# A nanobody against a DUF2513 domain-containing protein

The surface this nanobody covered, on a DUF2513 domain-containing protein from Bacillota, had two parts. One was a loop and helical stretch that mixed polar, acidic and aliphatic side chains and faced CDR1, CDR2 and the framework. The other was a patch of strands and adjoining loops that faced CDR3.

Target sequence: MKRDFDLIRNILLQIEASTSTNLTIGNFIELAPENILAYHIHLIYEAGFIEAYDITCIGNNYPMYQIQWLTNAGHDYLDAVRNDNIWKDTKDNLLKIGGSASLEVIKTIASNIALKIIGL

Starting nanobody: EVQLVESGGGVVQPGGSLRLSCAASGFTNDISNVYWYRQAAGIERELIASIQSDGETNYVDSVKGRFTISRDNSENTMYLQMNSLRAEDTGLYYCTAFEYLSKTSRRRRYYQYWGQGTLVTVSS

Computed backbone of the complex, before any changes:
């Protein structure tokens, strides 16, 4: 499975908008199929962007999480990419370098675009 | 002996309605999140609806507006109301539920249980 950076952004946005500390994959089923969601939630967890409990059971085909909230790192990433115009430009720049990069590089691209907008 | 038992499946005409039930027994802790899956022949099972412990519900686009998930905590029973049924809704329907295990020091905080499924056939 390839990483979908739009999906990562949309999952983080939905976590931030929620007042629940008991989010599971079922909260996101409107965004993508279950296997794609499970993969991306796992990537978000590995990146350190969420506080969560591993609730994977014998019957699960995928890692399963109970998500509490975004970490500071998760908030910082989301803040860099949340603006629609910045995100569109970030994706355009990402395509120039092959369409994929680390989350740290993507955050850096978005932050640099934001600095240009404000004349820095 | 934790059990989830689905019922209410059957044969229905297109445009008809069915109400699926999922009766839970043997749980020693609160049931948290509840999901409904469906599986058509030759296809991977699909998560179609969820209800959280706080009552929040979510649906995939293919059932949104037609299906309603609910729970009755007093009877430990979960429901899927299925309206405006179509031939593509034919399949085996499973409920699954999570039990909260906060009393343990393990990394796993919940355990997920599965029912055996109930068959829904929408005849053309």
């Amino acid at each position: 499975m390839k990483r979908d950076f739009d999906l990562i952004r949309n999952i983080l946005l939905q976590i931030e908008a929620s007042t629940s500390t008991n989010l599971t994959i079922g909260n996101f089923i409107e965004l993508a199929p279950e296997n794609i969601l499970a993969y991306h939630i796992h990537l978000i967890y590995e990146a350190g962007f969420i506080e969560a409990y591993d609730i994977t059971c014998i019957g699960n085909n995928y890692p399963m999480y109970q998500i509490q909230w975004l970490t500071n790192a998760g908030h910082d990433y989301l803040d860099a990419v949340r603006n629609d115009n910045i995100w569109k430009d970030t994706k355009d720049n990402l395509l120039k370098i092959g369409g994929s990069a680390s989350l740290e590089v993507i955050k850096t691209i978005a932050s640099n675009i934001a600095l240009k907008i404000i004349g820095l | 002996e934790v059990q989830l038992v689905e019922s209410g499946g059957g044969v229905v005409q297109p445009g008809g309605s069915l109400r699926l039930s999922c009766a839970a027994s043997g749980f020693t802790n609160d049931i948290s999140n509840v999901y409904w899956y469906r599986q058509a022949a030759g296809i991977e099972r699909e998560l179609i609806a969820s209800i959280q412990s706080d009552g929040e519900t979510n649906y995939v686009d293919s059932v949104k507006g037609r299906f309603t998930i609910s729970r009755d905590n007093s009877e430990n029973t979960m429901y899927l109301q299925m309206n405006s049924l179509r031939a593509e809704d034919t399949g085996l329907y499973y409920c699954t539920a999570f039990e909260y295990l906060s009393k343990t020091s393990r990394r796993r905080r919940y355990y997920q249980y599965w029912g055996q499924g109930t068959l829904v056939t929408v005849s053309s």

All structures and outcomes here were computed, and none was measured at the bench. Residues are numbered sequentially along each chain, with no antibody scheme. Each round made one edit to the running best, and only improvements were carried forward.

## 1. R107T

Predicted binding after R107T was about unchanged. This CDR3 arginine had only grazed target Y53 and D54, and threonine still brushed Y53, so there was probably little to lose.

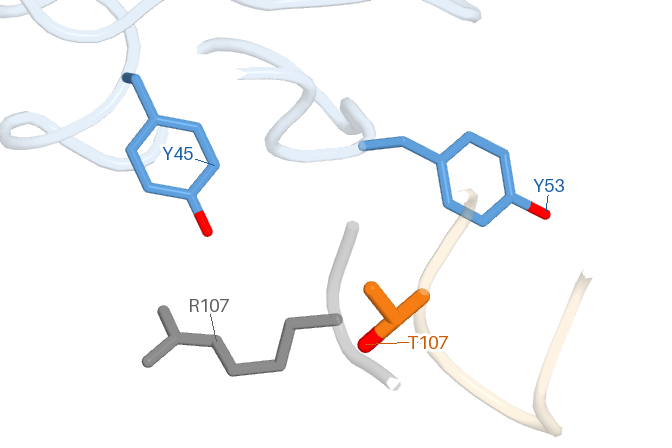
R107T near target Y45 and Y53, with the old side chain gray, the new one orange and target residues blue. Throughout, dashed lines are the polar contacts of just the one model drawn; the discussion ignores those that don't recur across predictions.

## 2. R108S

For the R108S variant, the interface was predicted to bind worse. The CDR3 arginine had lain at the edge of target D54 and I55, and serine gave no reliable pose. Those faint contacts explained little, though the arginine's long stem may have supplied useful bulk.

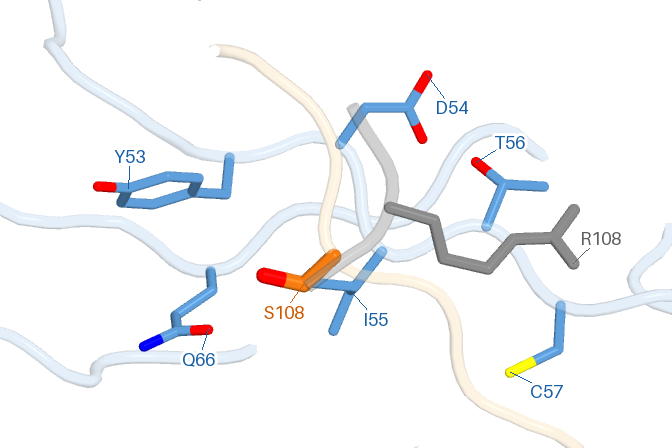
R108S with target Y53, D54, I55 and Q66.

## 3. R108L

With R108L, the binder was predicted to hold the target far more tightly, and this became the running best. Where arginine had hardly engaged, leucine nestled against target Y53, I55 and Q66, and its backbone hydrogen-bonded to that of target D54. A compact hydrophobe probably suited this largely nonpolar patch and let the main chains approach.

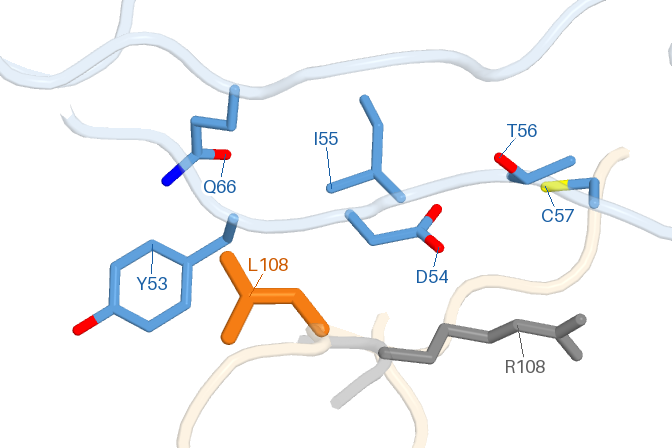
R108L with target Y53, D54, I55 and Q66.

## 4. N58F

N58F, applied to the new running best, yielded a far looser predicted binder. In CDR2, asparagine had rested against target G26, N27 and I29 and hydrogen-bonded to the N27 backbone. The variant could not be placed reliably. Phenylalanine cannot make that bond, and its ring may have been too large.

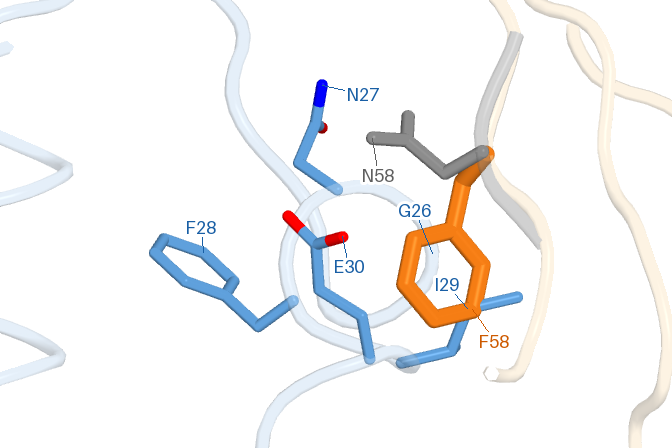
N58F laid onto the earlier design's pose, with target G26 through E30.

## 5. R107Y

Computed binding after R107Y was reduced. With leucine now next door, binder R107 had lain against target D54 and hydrogen-bonded to the backbone of target T56. Tyrosine kept only the D54 contact. Losing the bond, or the positive charge beside an aspartate, may have outweighed a contact gained between binder Y35 and target I25.

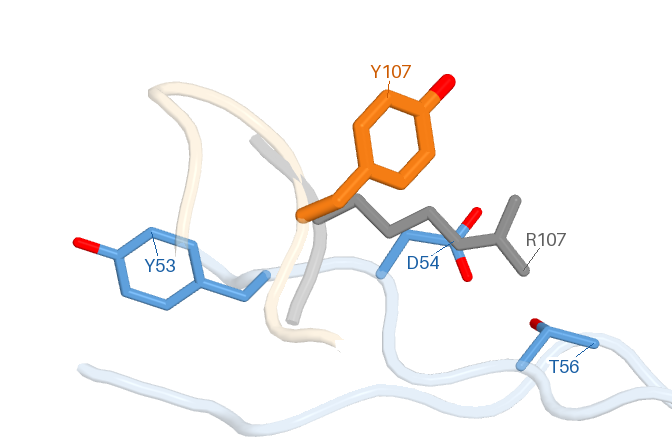
R107Y with target Y53, D54 and T56.

## 6. Q52G

For the Q52G variant, the modelled interface bound worse. This CDR2 glutamine had hydrogen-bonded to target T24 and N27 while leaning on N27. Glycine kept no consistent contact, presumably because it had no side chain to reach them.

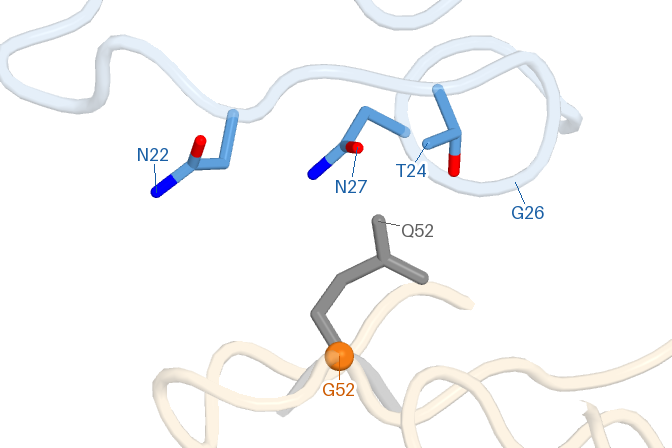
Q52G with target N22, T24, G26 and N27.

## 7. F98I

With F98I, the binder was expected to bind far less tightly. The CDR3 phenylalanine had sat against target C57, and isoleucine left no trustworthy pose. Hydrophobicity alone seemed insufficient, so the ring's reach or flat shape probably mattered.

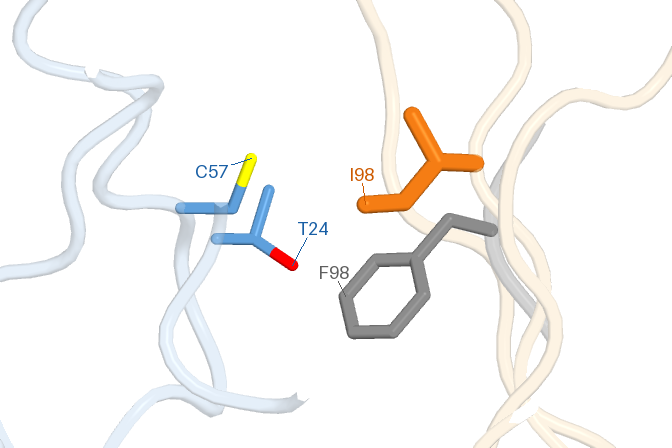
F98I with target T24 and C57.

## 8. L108Q

L108Q yielded a far looser binder in the prediction. Glutamine kept the contact with target Y53 and the backbone bond to D54, but traded leucine's packing against I55 and Q66 for a hydrogen bond to Q66. Elsewhere, binder Y35 gained contact with target I25, and binder Q52 lost its bond to target N27. A polar bond was apparently poor compensation for nonpolar packing here.

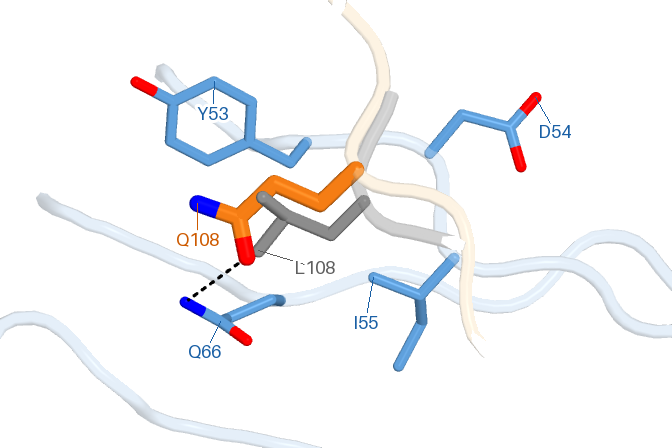
L108Q with target Y53, D54, I55 and Q66.

## 9. K103F

Predicted binding after K103F fell sharply. This CDR3 lysine had both lain along target Y53 and hydrogen-bonded to it, whereas the variant had no dependable pose. The site may have needed a flexible chain with a polar tip, which phenylalanine lacks.

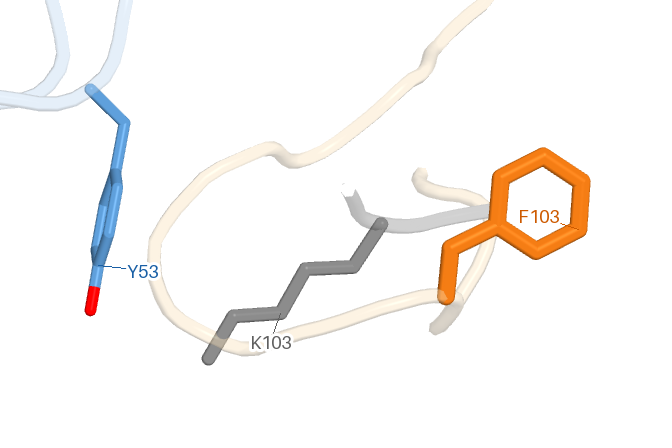
K103F with target Y53.

## 10. S105I

For the S105I variant, the interface was predicted to bind much as before. Serine, in CDR3, had only skimmed target Y53, and isoleucine made no lasting contact. The added hydrophobic surface apparently had nothing to meet.

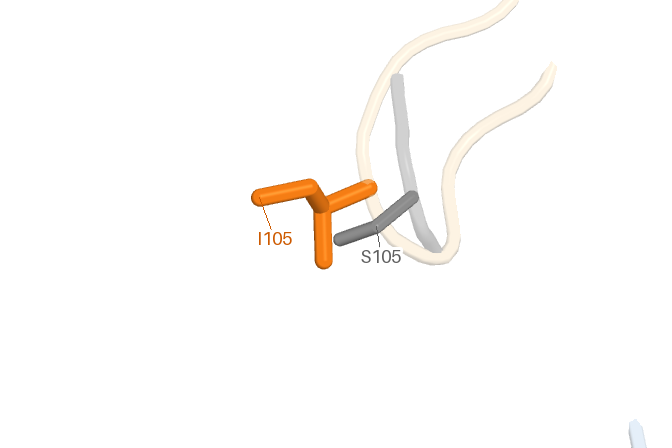
S105I, with no target residue close enough to draw.

## 11. Q52L

With Q52L, the binder was modelled as binding far less tightly. Leucine touched target G26 and N27 but could make neither of glutamine's hydrogen bonds. Binder N58 stopped packing against target G26 and moved its hydrogen bond from the N27 backbone to that of G26, while binder V60 lost target I29. This wider disturbance may explain why leucine cost more than glycine.

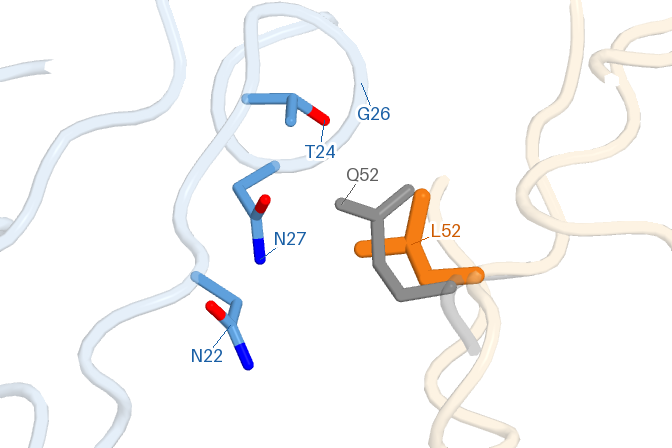
Q52L with target N22, T24, G26 and N27.

## 12. Q52T

Q52T yielded a far looser predicted binder. Threonine is polar but short and branched, and it scarcely reached target N27, making neither of glutamine's bonds. Binder N58 also lost its packing against target G26. New hydrogen bonds from binder R106 to target Q68 and the target A52 backbone evidently did not compensate.

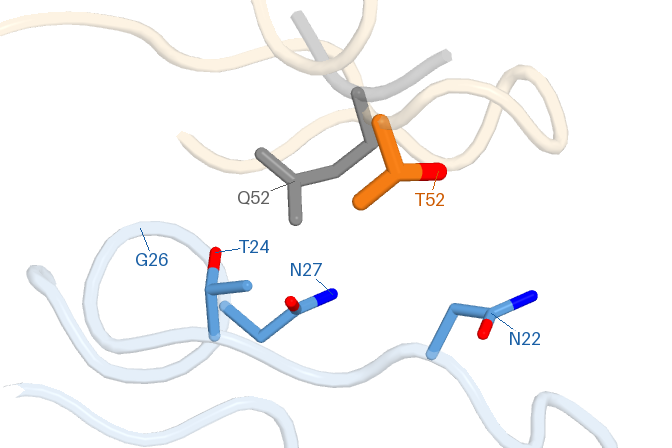
Q52T with target N22, T24, G26 and N27.

## 13. Q112K

Computed binding after Q112K was reduced. The CDR3 glutamine had rested on target C57, whereas lysine only brushed C57 and N60, although binder Y35 picked up target I25. A longer, charged side chain probably fitted this uncharged spot less well.

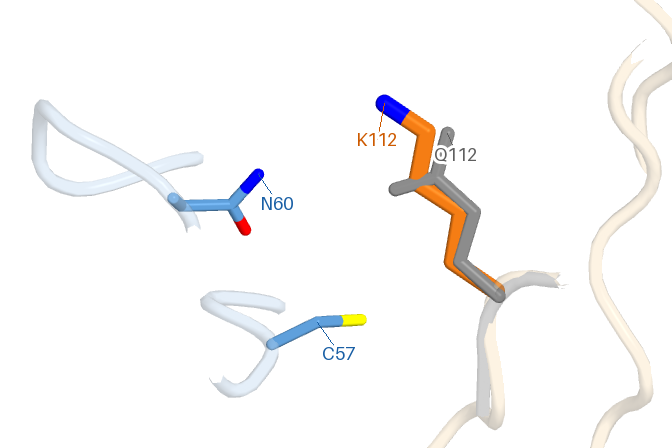
Q112K with target C57 and N60.

## 14. S105F

For the S105F variant, the modelled interface bound about as well. Serine's glancing contact with target Y53 gave way to a ring with no steady partner. Neighbouring binder R106 gained packing against target Y53 and hydrogen bonds to target Q68 and the A52 backbone, without apparent benefit.

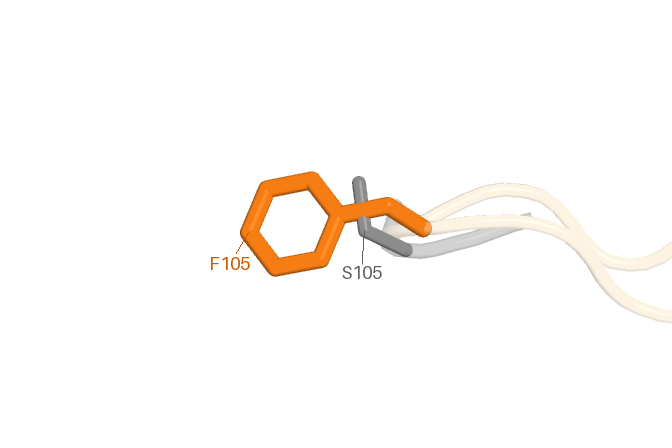
S105F, with no target residue near enough to show.

## 15. Y59Q

With Y59Q, the binder was predicted to bind about as tightly. Both side chains at this CDR2 position made only marginal contact with target I29 and E30, suggesting that the ring contributed little to the interface.

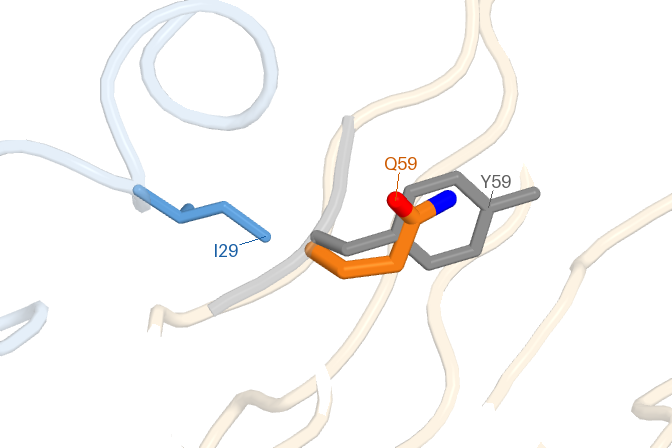
Y59Q with target I29.

## 16. N33D

N33D yielded a tighter predicted binder and became the running best. Aspartate kept asparagine's hydrogen bond to target T24, and the contacts changed around it. In CDR1, S32 gained a hydrogen bond to target N22, while Y35 gained packing against target I25 and a bond to the G26 backbone. In CDR2, Q52 lost its bond to target T24, and N58 lost its packing on target G26 and its bond to the N27 backbone. Better seating of CDR1 may have outweighed those losses, though the contacts showed no direct role for the new charge.

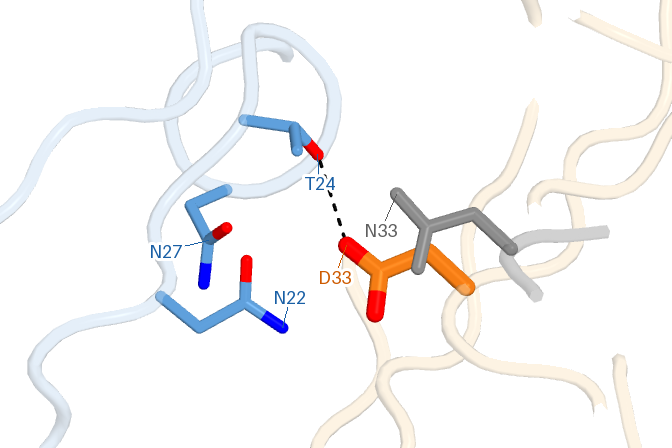
N33D with target N22, T24 and N27.

## 17. Q52E

Predicted binding after Q52E was greatly reduced. Glutamine had still leaned on target N27, and glutamate gave no credible pose. The two are nearly the same shape, so charge was the likely cause, perhaps through the cost of burying a carboxylate or repulsion from binder D33.

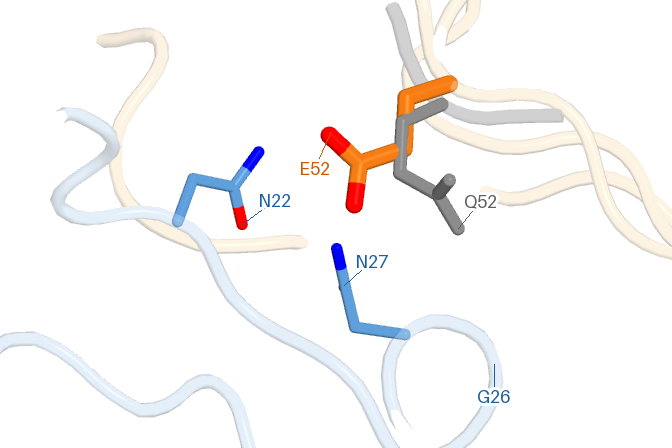
Q52E laid onto the earlier design's pose, with target N22, G26 and N27.

## The best design and what the target wants

The best design carried R108L and N33D. It was predicted to bind far better than the starting nanobody, with a confidently modelled interface.

Final sequence: EVQLVESGGGVVQPGGSLRLSCAASGFTNDISDVYWYRQAAGIERELIASIQSDGETNYVDSVKGRFTISRDNSENTMYLQMNSLRAEDTGLYYCTAFEYLSKTSRRLRYYQYWGQGTLVTVSS

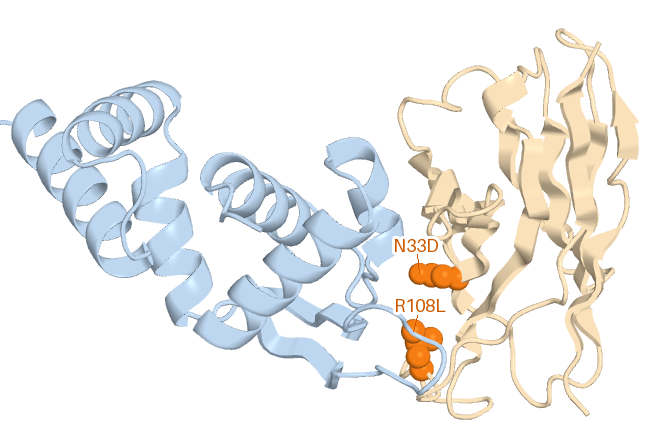
The whole final complex, with the target pale blue, the binder pale orange and the changed side chains, D33 and L108, as orange spheres.

Over the target's strands, the predictions favored nonpolar packing from CDR3. Leucine at binder position 108 gave the largest gain, and phenylalanine at 98 did much better than isoleucine. Their partners varied between models: in the final one, L108 lay against target Q66, and F98 against target I55 and M64. Binder K103, R107 and Q112 were preferred over phenylalanine, tyrosine and lysine respectively, while positions 59 and 105 tolerated the replacements tried.

Over the loop and helical stretch, the predictions favored polar side chains on the binder, with aspartate at 33 and neutral amides at 52 and 58. The framework added contacts that no edit tested, including Y37 with target E34, L47 and V60 with target I29, and a salt bridge from K64 to target E30. The changes to avoid, on these predictions, were a polar or charged residue at binder position 108, a bulky ring at 58, and a shorter, hydrophobic or acidic replacement for the glutamine at 52.